Editing a nanobody against a Nocardia oxygenase

The target was a 2OG-Fe(II) oxygenase from Nocardia, possibly a single domain of it: MAGESGDPPVWPGWFTELFAHRRWVRRTRPFPHVYARDVFTADFYGRLVAEYARVHAEEYGHEHGGIPLADLRDGPLALFTTAEWRALVTGVTGVTEAGDIEGSVREHPAGARWERPSHGLPSAGAEFGSGTVRAMFYLNNPDWRPGGGGETALYADIAGDAPEPAVLVPPLDNSILVFECAPRTWHTVAGGNAAAHHHVRMSLHRPPRRGNRLDRA

The starting nanobody, numbered sequentially along its chain, was: QVQLQQSGGGLVQAGGSLRLSCAASGRTSTIYAMGWFRQAPGKEREFVGGIIWSSGSTTYADSVRGRFTISRDDAKATVYLQMNSLKPEDTAVYYCATQVIRSDLSELENYDIWGQGTQVTVSS

Modelled complex:
Amino acid sequence: MAGESGDPPVWPGWFTELFAHRRWVRRTRPFPHVYARDVFTADFYGRLVAEYARVHAEEYGHEHGGIPLADLRDGPLALFTTAEWRALVTGVTGVTEAGDIEGSVREHPAGARWERPSHGLPSAGAEFGSGTVRAMFYLNNPDWRPGGGGETALYADIAGDAPEPAVLVPPLDNSILVFECAPRTWHTVAGGNAAAHHHVRMSLHRPPRRGNRLDRA
Amino acid sequence: QVQLQQSGGGLVQAGGSLRLSCAASGRTSTIYAMGWFRQAPGKEREFVGGIIWSSGSTTYADSVRGRFTISRDDAKATVYLQMNSLKPEDTAVYYCATQVIRSDLSELENYDIWGQGTQVTVSS
């Protein structure tokens, strides 16, 4: 379908058919990020939730809330490690050379404590200053509503013991948050949620360049 | 998905009143807040006022404070803009919009679903 400006990527039919629409909204505050609701068709989203439920029920107990995407290659969650998905999420942020997707299906437990925000950069990535993308896809939270807690909180400033978020992104089913990580992209998943909620957390890191300058991995 | 349908509006003399409606349908339980904006000819769209859905808390632009009131009907998923003491400078197309990501109510970029617009004309 038509993108913003310039030539959009040529997407294979199997990929484009998964999306309900391609209208992803760019936002600028407190830092650049992209948000969309109703990302996938109801049919494909249902398949994602069904695989999540099986995997969560079978494997959950031996990890504290994380199931690596690398272990989920045979079902619909494998979408999130495809080259097509990588190109989409890097393209919406404007990052031109991102690495492979690393990520996990995660549970944010009921009553979780607030944790101090991080910027999302690896130590080596901070030395290069670019090329890291964070994406959060929310699923399997059908009863969540405003006031339920557990939003992804974005901060302009984290000074002090109890900084105030500028933006709270709700974990609404079939929605996505994407941004390029930078030194001030402070974020955390907020606590105080009455019920557990779930998301796929993804990070794409530009591979470190060999030390031909000061930017080393 | 959420859809917004606006109604009300029209022509009124200065000093008069109008009530605008904005009915939300679809998955309205995800709405954090609703806002009203207006756009006069040749001008940029500007904030009028907003309401946080769960609390009913409202905020208003200085230019309309004391004259305009936002209210909601939870059962109908509808927000109203009561406009009193109308002035010719209130003439504009009025838009309602929804905010899902909790953020500043006065910022245009924080709204993602918009109504179709309703013309309000205040004659002197």

Every structure and binding outcome here came from computer prediction, and none was measured.

The first mutant changed isoleucine 113 to tryptophan, in CDR3. Taken alone, it was predicted to bind less tightly than the baseline, our starting nanobody. Isoleucine had only grazed the target's Arg37, and tryptophan found no lasting contact, so its bulk apparently bought nothing.

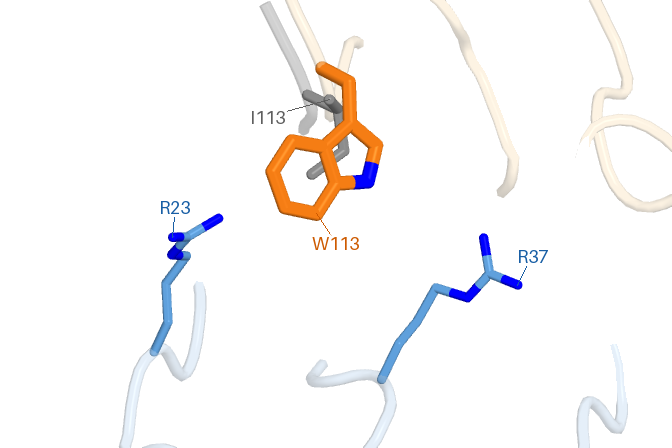
Isoleucine 113 to tryptophan near the target's Arg23 and Arg37, with the old side chain gray, the new one orange and target residues blue. The close-ups each come from a single predicted structure, whose polar contacts are dashed; only those that persist from model to model count as bonds in the text.

Next door came aspartate 112 to glycine, whose predicted affinity trailed the baseline's by a wide margin. Aspartate had formed a salt bridge with the target's Arg37, whereas the mutant could not be placed reliably. Losing the charge, loosening the loop, or both could have been responsible.

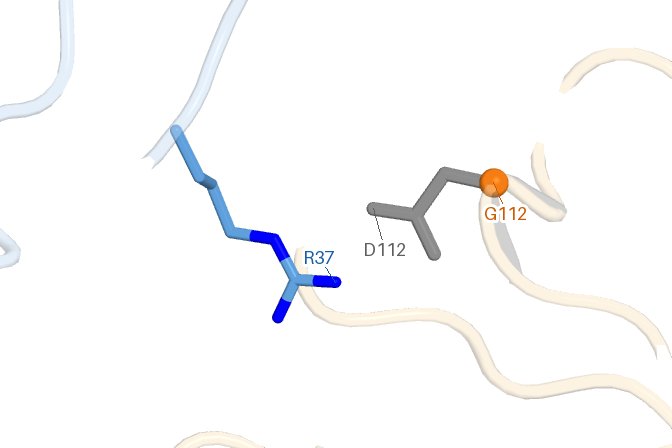
Aspartate 112 to glycine, laid onto the earlier design's pose, with the target's Arg37.

Then came serine 103 to aspartate, also in CDR3, which hurt predicted binding. Serine had hydrogen-bonded to the target's Arg27. Aspartate made salt bridges with both Arg27 and Arg29 and packed against Val167. But the nanobody's Glu109 lost contacts with the target's Arg27 and Thr28, so the two acids may have competed for one patch.

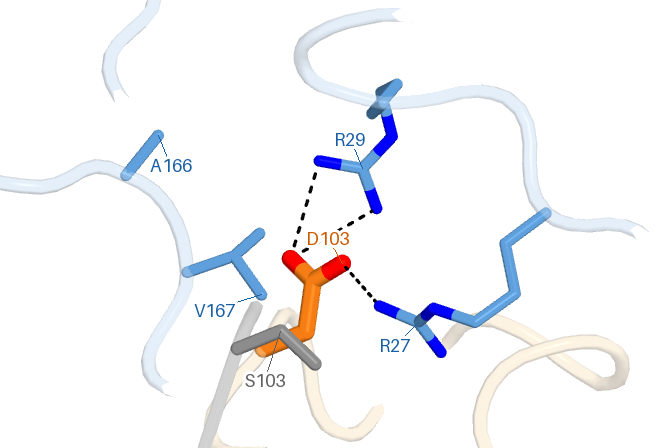
Serine 103 to aspartate, with the target's Arg27, Arg29, Ala166 and Val167.

In CDR1, the arginine 27 to glutamine mutant behaved as an improved binder in the model. It traded a salt bridge with the target's Asp38 for a hydrogen bond to Arg37, while the nanobody's Val100 came off the target's Pro170. A neutral side chain probably sat more comfortably beside Arg37 than another positive charge. This became the baseline.

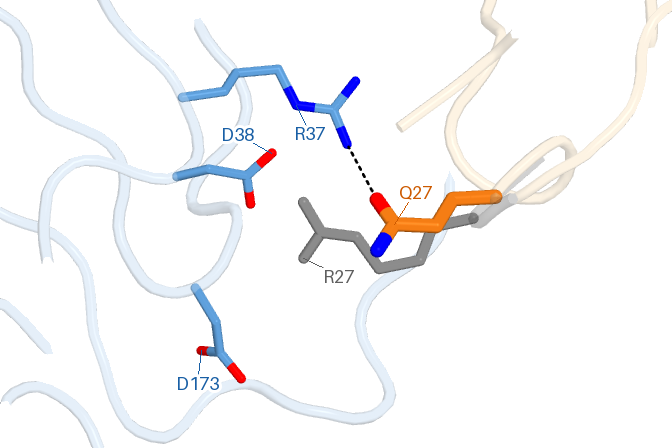
Arginine 27 to glutamine, with the target's Arg37, Asp38 and Asp173.

Once we changed glutamate 109 to glycine, in CDR3, the modelled interaction was undermined. Glutamate had packed against the target's Arg27 and Thr28 and hydrogen-bonded to Thr28 and the backbone of that loop. Glycine merely brushed Arg27, and the missing side chain plausibly accounted for the loss.

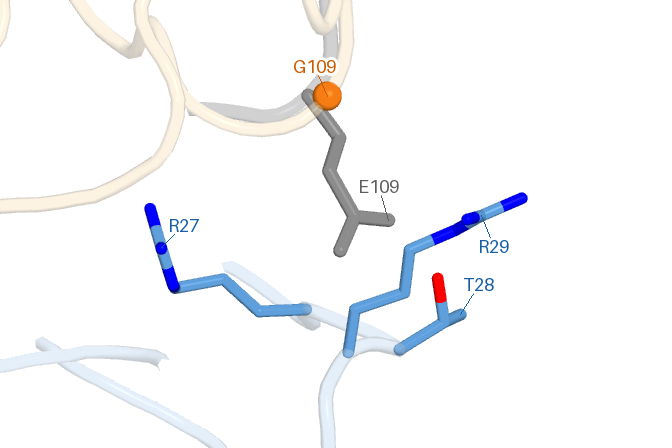
Glutamate 109 to glycine, with the target's Arg27, Thr28 and Arg29.

Changing arginine 102 to leucine, in CDR3, improved predicted binding. Both residues packed against the target's Leu168 and shared a backbone-to-backbone hydrogen bond with it, but leucine presumably made the better hydrophobic partner. Elsewhere, the nanobody's Tyr32 gained packing against the target's Pro146 and a hydrogen bond to the Gly147 backbone, although our Ile101 lost some packing. The baseline now carried both Gln27 and Leu102.

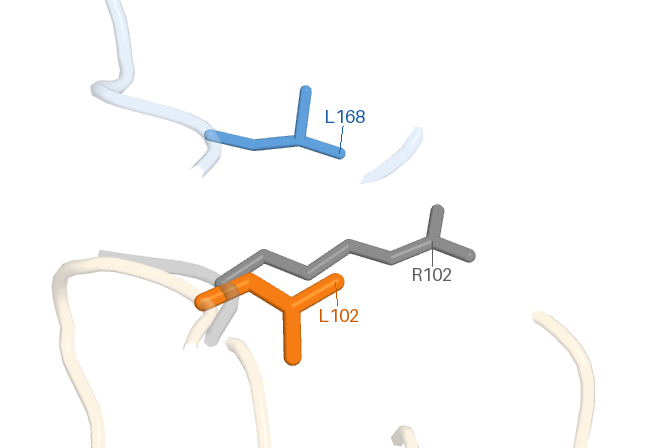
Arginine 102 to leucine, with the target's Leu168.

Back in CDR1, serine 29 to asparagine was expected to bind about as tightly as the baseline. Either small, neutral side chain rested against the target's Arg145. The nanobody's Glu109 lost a salt bridge with the target's Arg29, at no evident cost. Serine stayed.

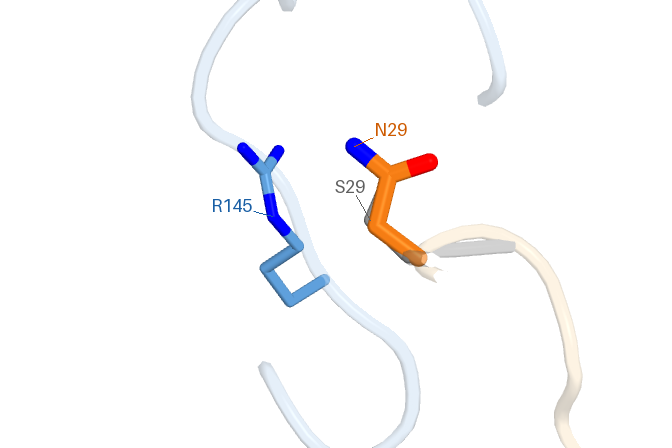
Serine 29 to asparagine, with the target's Arg145.

With leucine 102 to isoleucine, computed affinity fell far below the baseline's. The packing and backbone bond to the target's Leu168 survived, but the nanobody's Tyr32 lost its hydrogen bonds to the target's Gly147 and Glu151. Unlike leucine or arginine, isoleucine branches right beside the backbone, which may have nudged Tyr32 out of place.

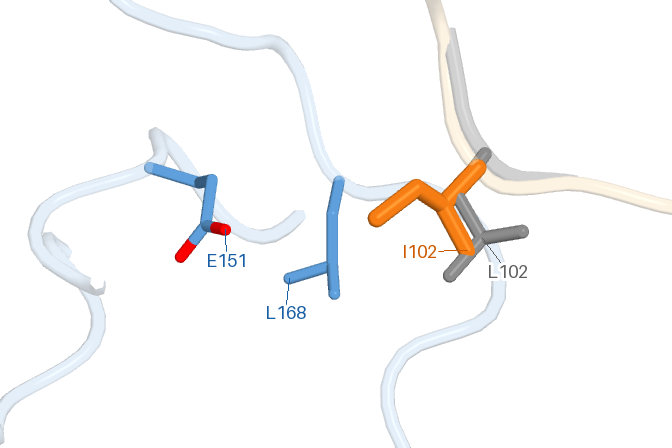
Leucine 102 to isoleucine, with the target's Glu151 and Leu168.

We then looked at aspartate 104 to tryptophan, in CDR3, which hurt predicted binding badly. Aspartate had made only glancing contact with the target's Ala166, yet the mutant had no dependable binding position. The contacts did not explain this; perhaps aspartate helped shape the loop.

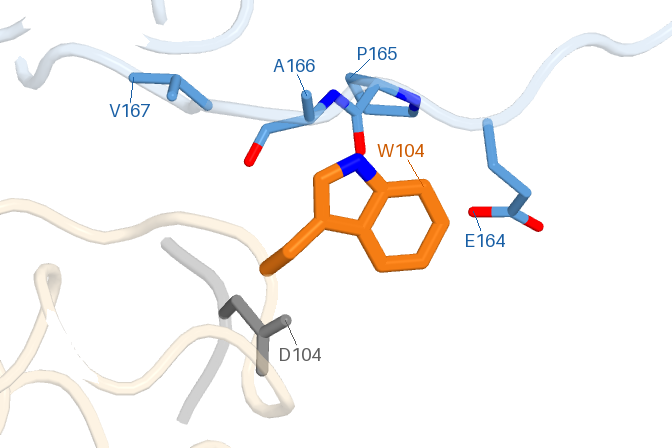
Aspartate 104 to tryptophan, with the target's Glu164, Pro165, Ala166 and Val167.

Further along CDR3, asparagine 110 to aspartate behaved as a severely compromised binder in the model. Asparagine had just skimmed the target's Arg27. Aspartate bonded to that residue through its own backbone and formed a salt bridge with Arg29. However, the nanobody's Tyr32 left the target's Gly147, suggesting that the new attraction shifted the binder unfavorably.

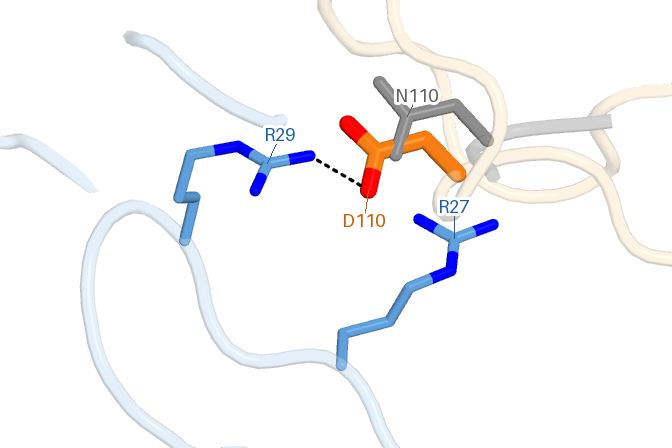
Asparagine 110 to aspartate, with the target's Arg27 and Arg29.

Once serine 103 was changed to tryptophan, the predicted interaction was greatly weakened. Serine had by then been lying lightly against the target's Ala166 and Val167, and the mutant gave no trustworthy complex. Together with the aspartate result, this suggested a position suited to something small and neutral.

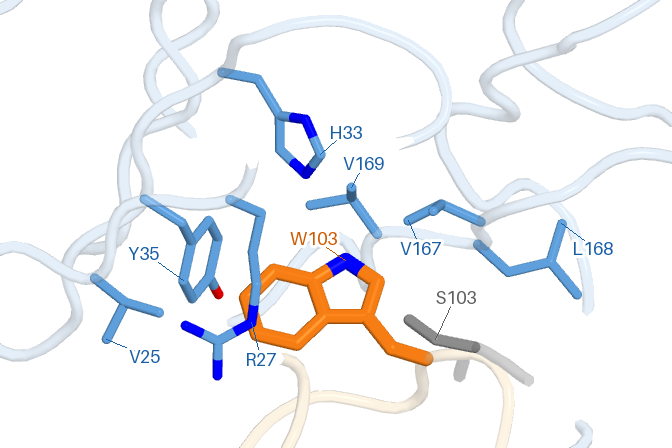
Serine 103 to tryptophan, with the target's Val25, Arg27, His33, Tyr35, Val167, Leu168 and Val169.

Changing the nanobody's serine 29 to arginine weakened predicted binding. Arginine still packed against the target's Arg145, but it brought two positive charges close together, a likely penalty that serine and asparagine had avoided. Our Tyr32 also lost its hold on the target's Gly147.

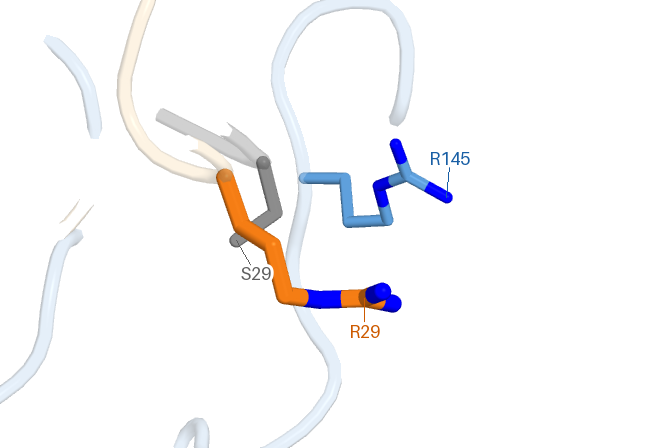
Serine 29 to arginine, with the target's Arg145.

Taken alone, glutamate 107 to alanine, in CDR3, was expected to bind about as well as the baseline. The salt bridge with the target's Arg29 disappeared, and alanine made no stable contact in its place. That bridge was evidently dispensable, perhaps because our Glu109 also paired with that arginine. The edit was not kept.

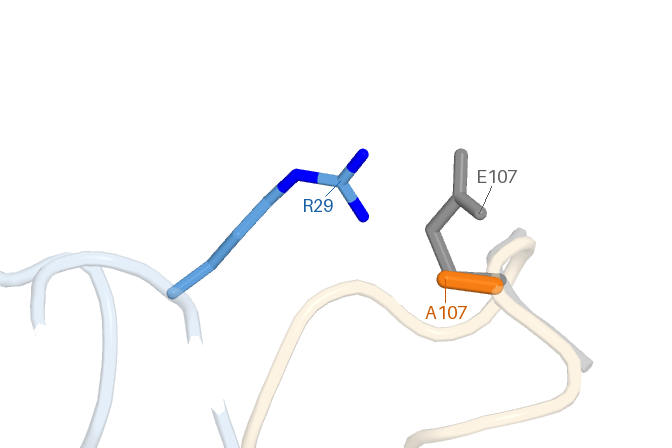
Glutamate 107 to alanine, with the target's Arg29.

For isoleucine 101 to phenylalanine, in CDR3, predicted affinity lagged far behind the baseline's. Isoleucine had nestled against the target's Tyr35 and Val169, while the mutant could not be positioned with confidence. The ring was also hydrophobic, so size or shape was the likelier problem.

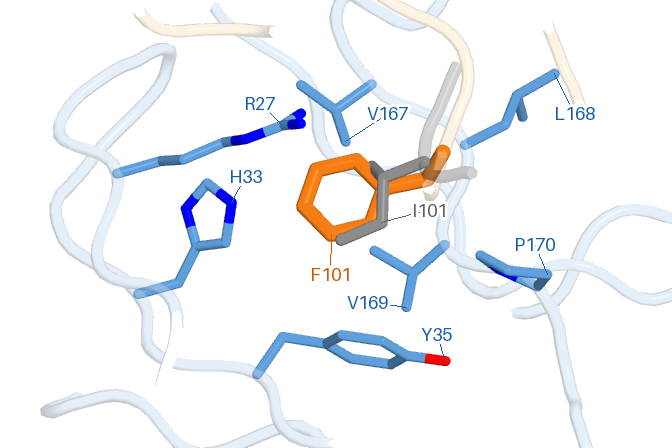
Isoleucine 101 to phenylalanine, with the target's Arg27, His33, Tyr35, Val167, Leu168, Val169 and Pro170.

Next we examined tyrosine 32 to tryptophan, in CDR1, which hurt modelled binding. Tyrosine had packed against the target's Pro146, Gly147, Glu151 and Leu168, hydrogen-bonding to Glu151 and the Gly147 backbone. Tryptophan extended the packing to Trp144 and Pro170 but made neither bond. The extra surface apparently could not replace them.

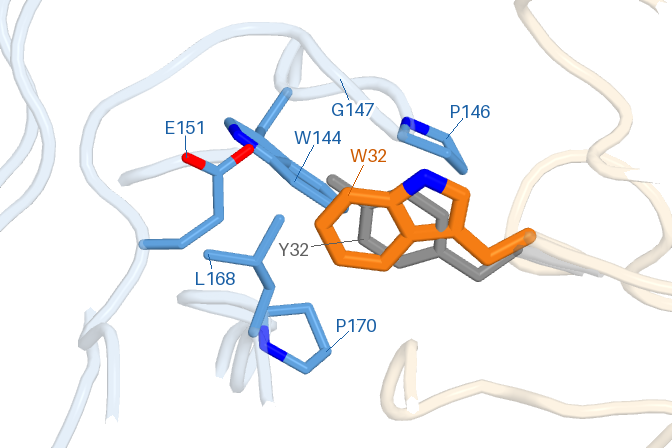
Tyrosine 32 to tryptophan, with the target's Trp144, Pro146, Gly147, Glu151, Leu168 and Pro170.

The isoleucine 101 to tyrosine mutant behaved as a much poorer binder in the prediction. Tyrosine reached beyond the target's Tyr35 and Val169 to Arg27, Val167, Leu168 and Pro170, and hydrogen-bonded to His33. Meanwhile, our Gln27 and Tyr32 lost their bonds to the target's Arg37 and Gly147. As with phenylalanine, the ring seemed too large to fit without disturbing the interface.

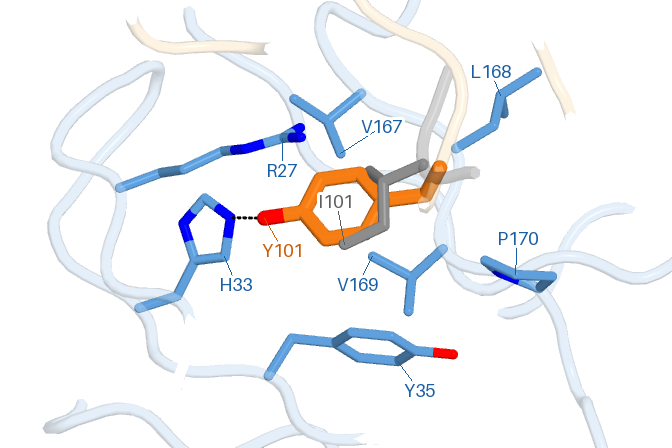
Isoleucine 101 to tyrosine, with the target's Arg27, His33, Tyr35, Val167, Leu168, Val169 and Pro170.

Once isoleucine 31 was changed to valine, in CDR1, the computed interaction was essentially preserved. Both residues only grazed the target's Pro146, so trimming one carbon presumably mattered little. The baseline stood.

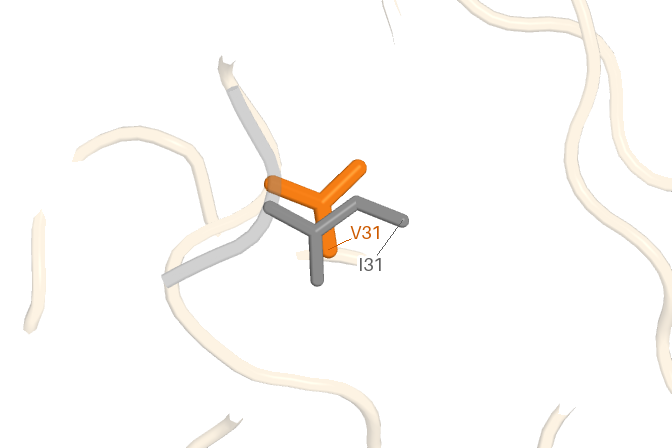
Isoleucine 31 to valine, with no target residue near enough to be drawn.

The best design therefore carried two edits, arginine 27 to glutamine and arginine 102 to leucine. It had a confidently modelled interface and was predicted to bind far better than the starting nanobody.

Its sequence was: QVQLQQSGGGLVQAGGSLRLSCAASGQTSTIYAMGWFRQAPGKEREFVGGIIWSSGSTTYADSVRGRFTISRDDAKATVYLQMNSLKPEDTAVYYCATQVILSDLSELENYDIWGQGTQVTVSS

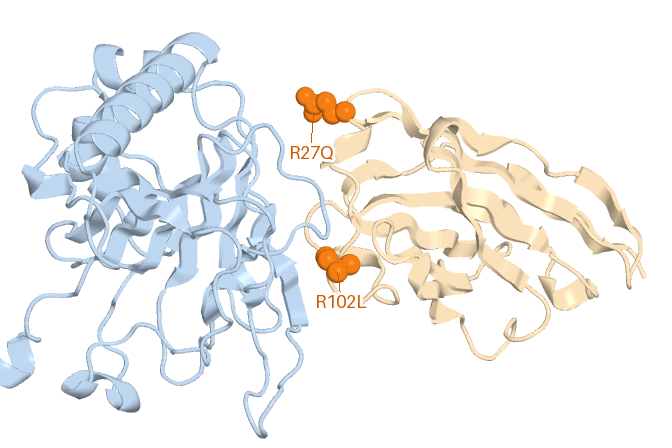
The final complex, with the target pale blue, the nanobody pale orange and the changed side chains as orange spheres.

So what did this target want? The predictions favored closely fitting aliphatic side chains at the core: the nanobody's Ile101 against the target's Tyr35 and Val169, and our Leu102 against the target's Leu168. They also favored tyrosine at nanobody position 32, bonded to the target's Gly147 and Glu151; every mutant that lost the Gly147 bond was predicted to bind worse.

Facing the target's Arg37 and Arg145, the predictions preferred neutral polar residues at nanobody positions 27 and 29. They favored keeping our Glu109 and Asp112, which ended up paired with the target's Arg29 and Arg27 respectively, while positions 31 and 107 tolerated trimming. They argued against aromatic rings at nanobody position 101, isoleucine at 102, tryptophan at 32, 103, 104 or 113, and extra acids at 103 or 110, even when these formed new salt bridges.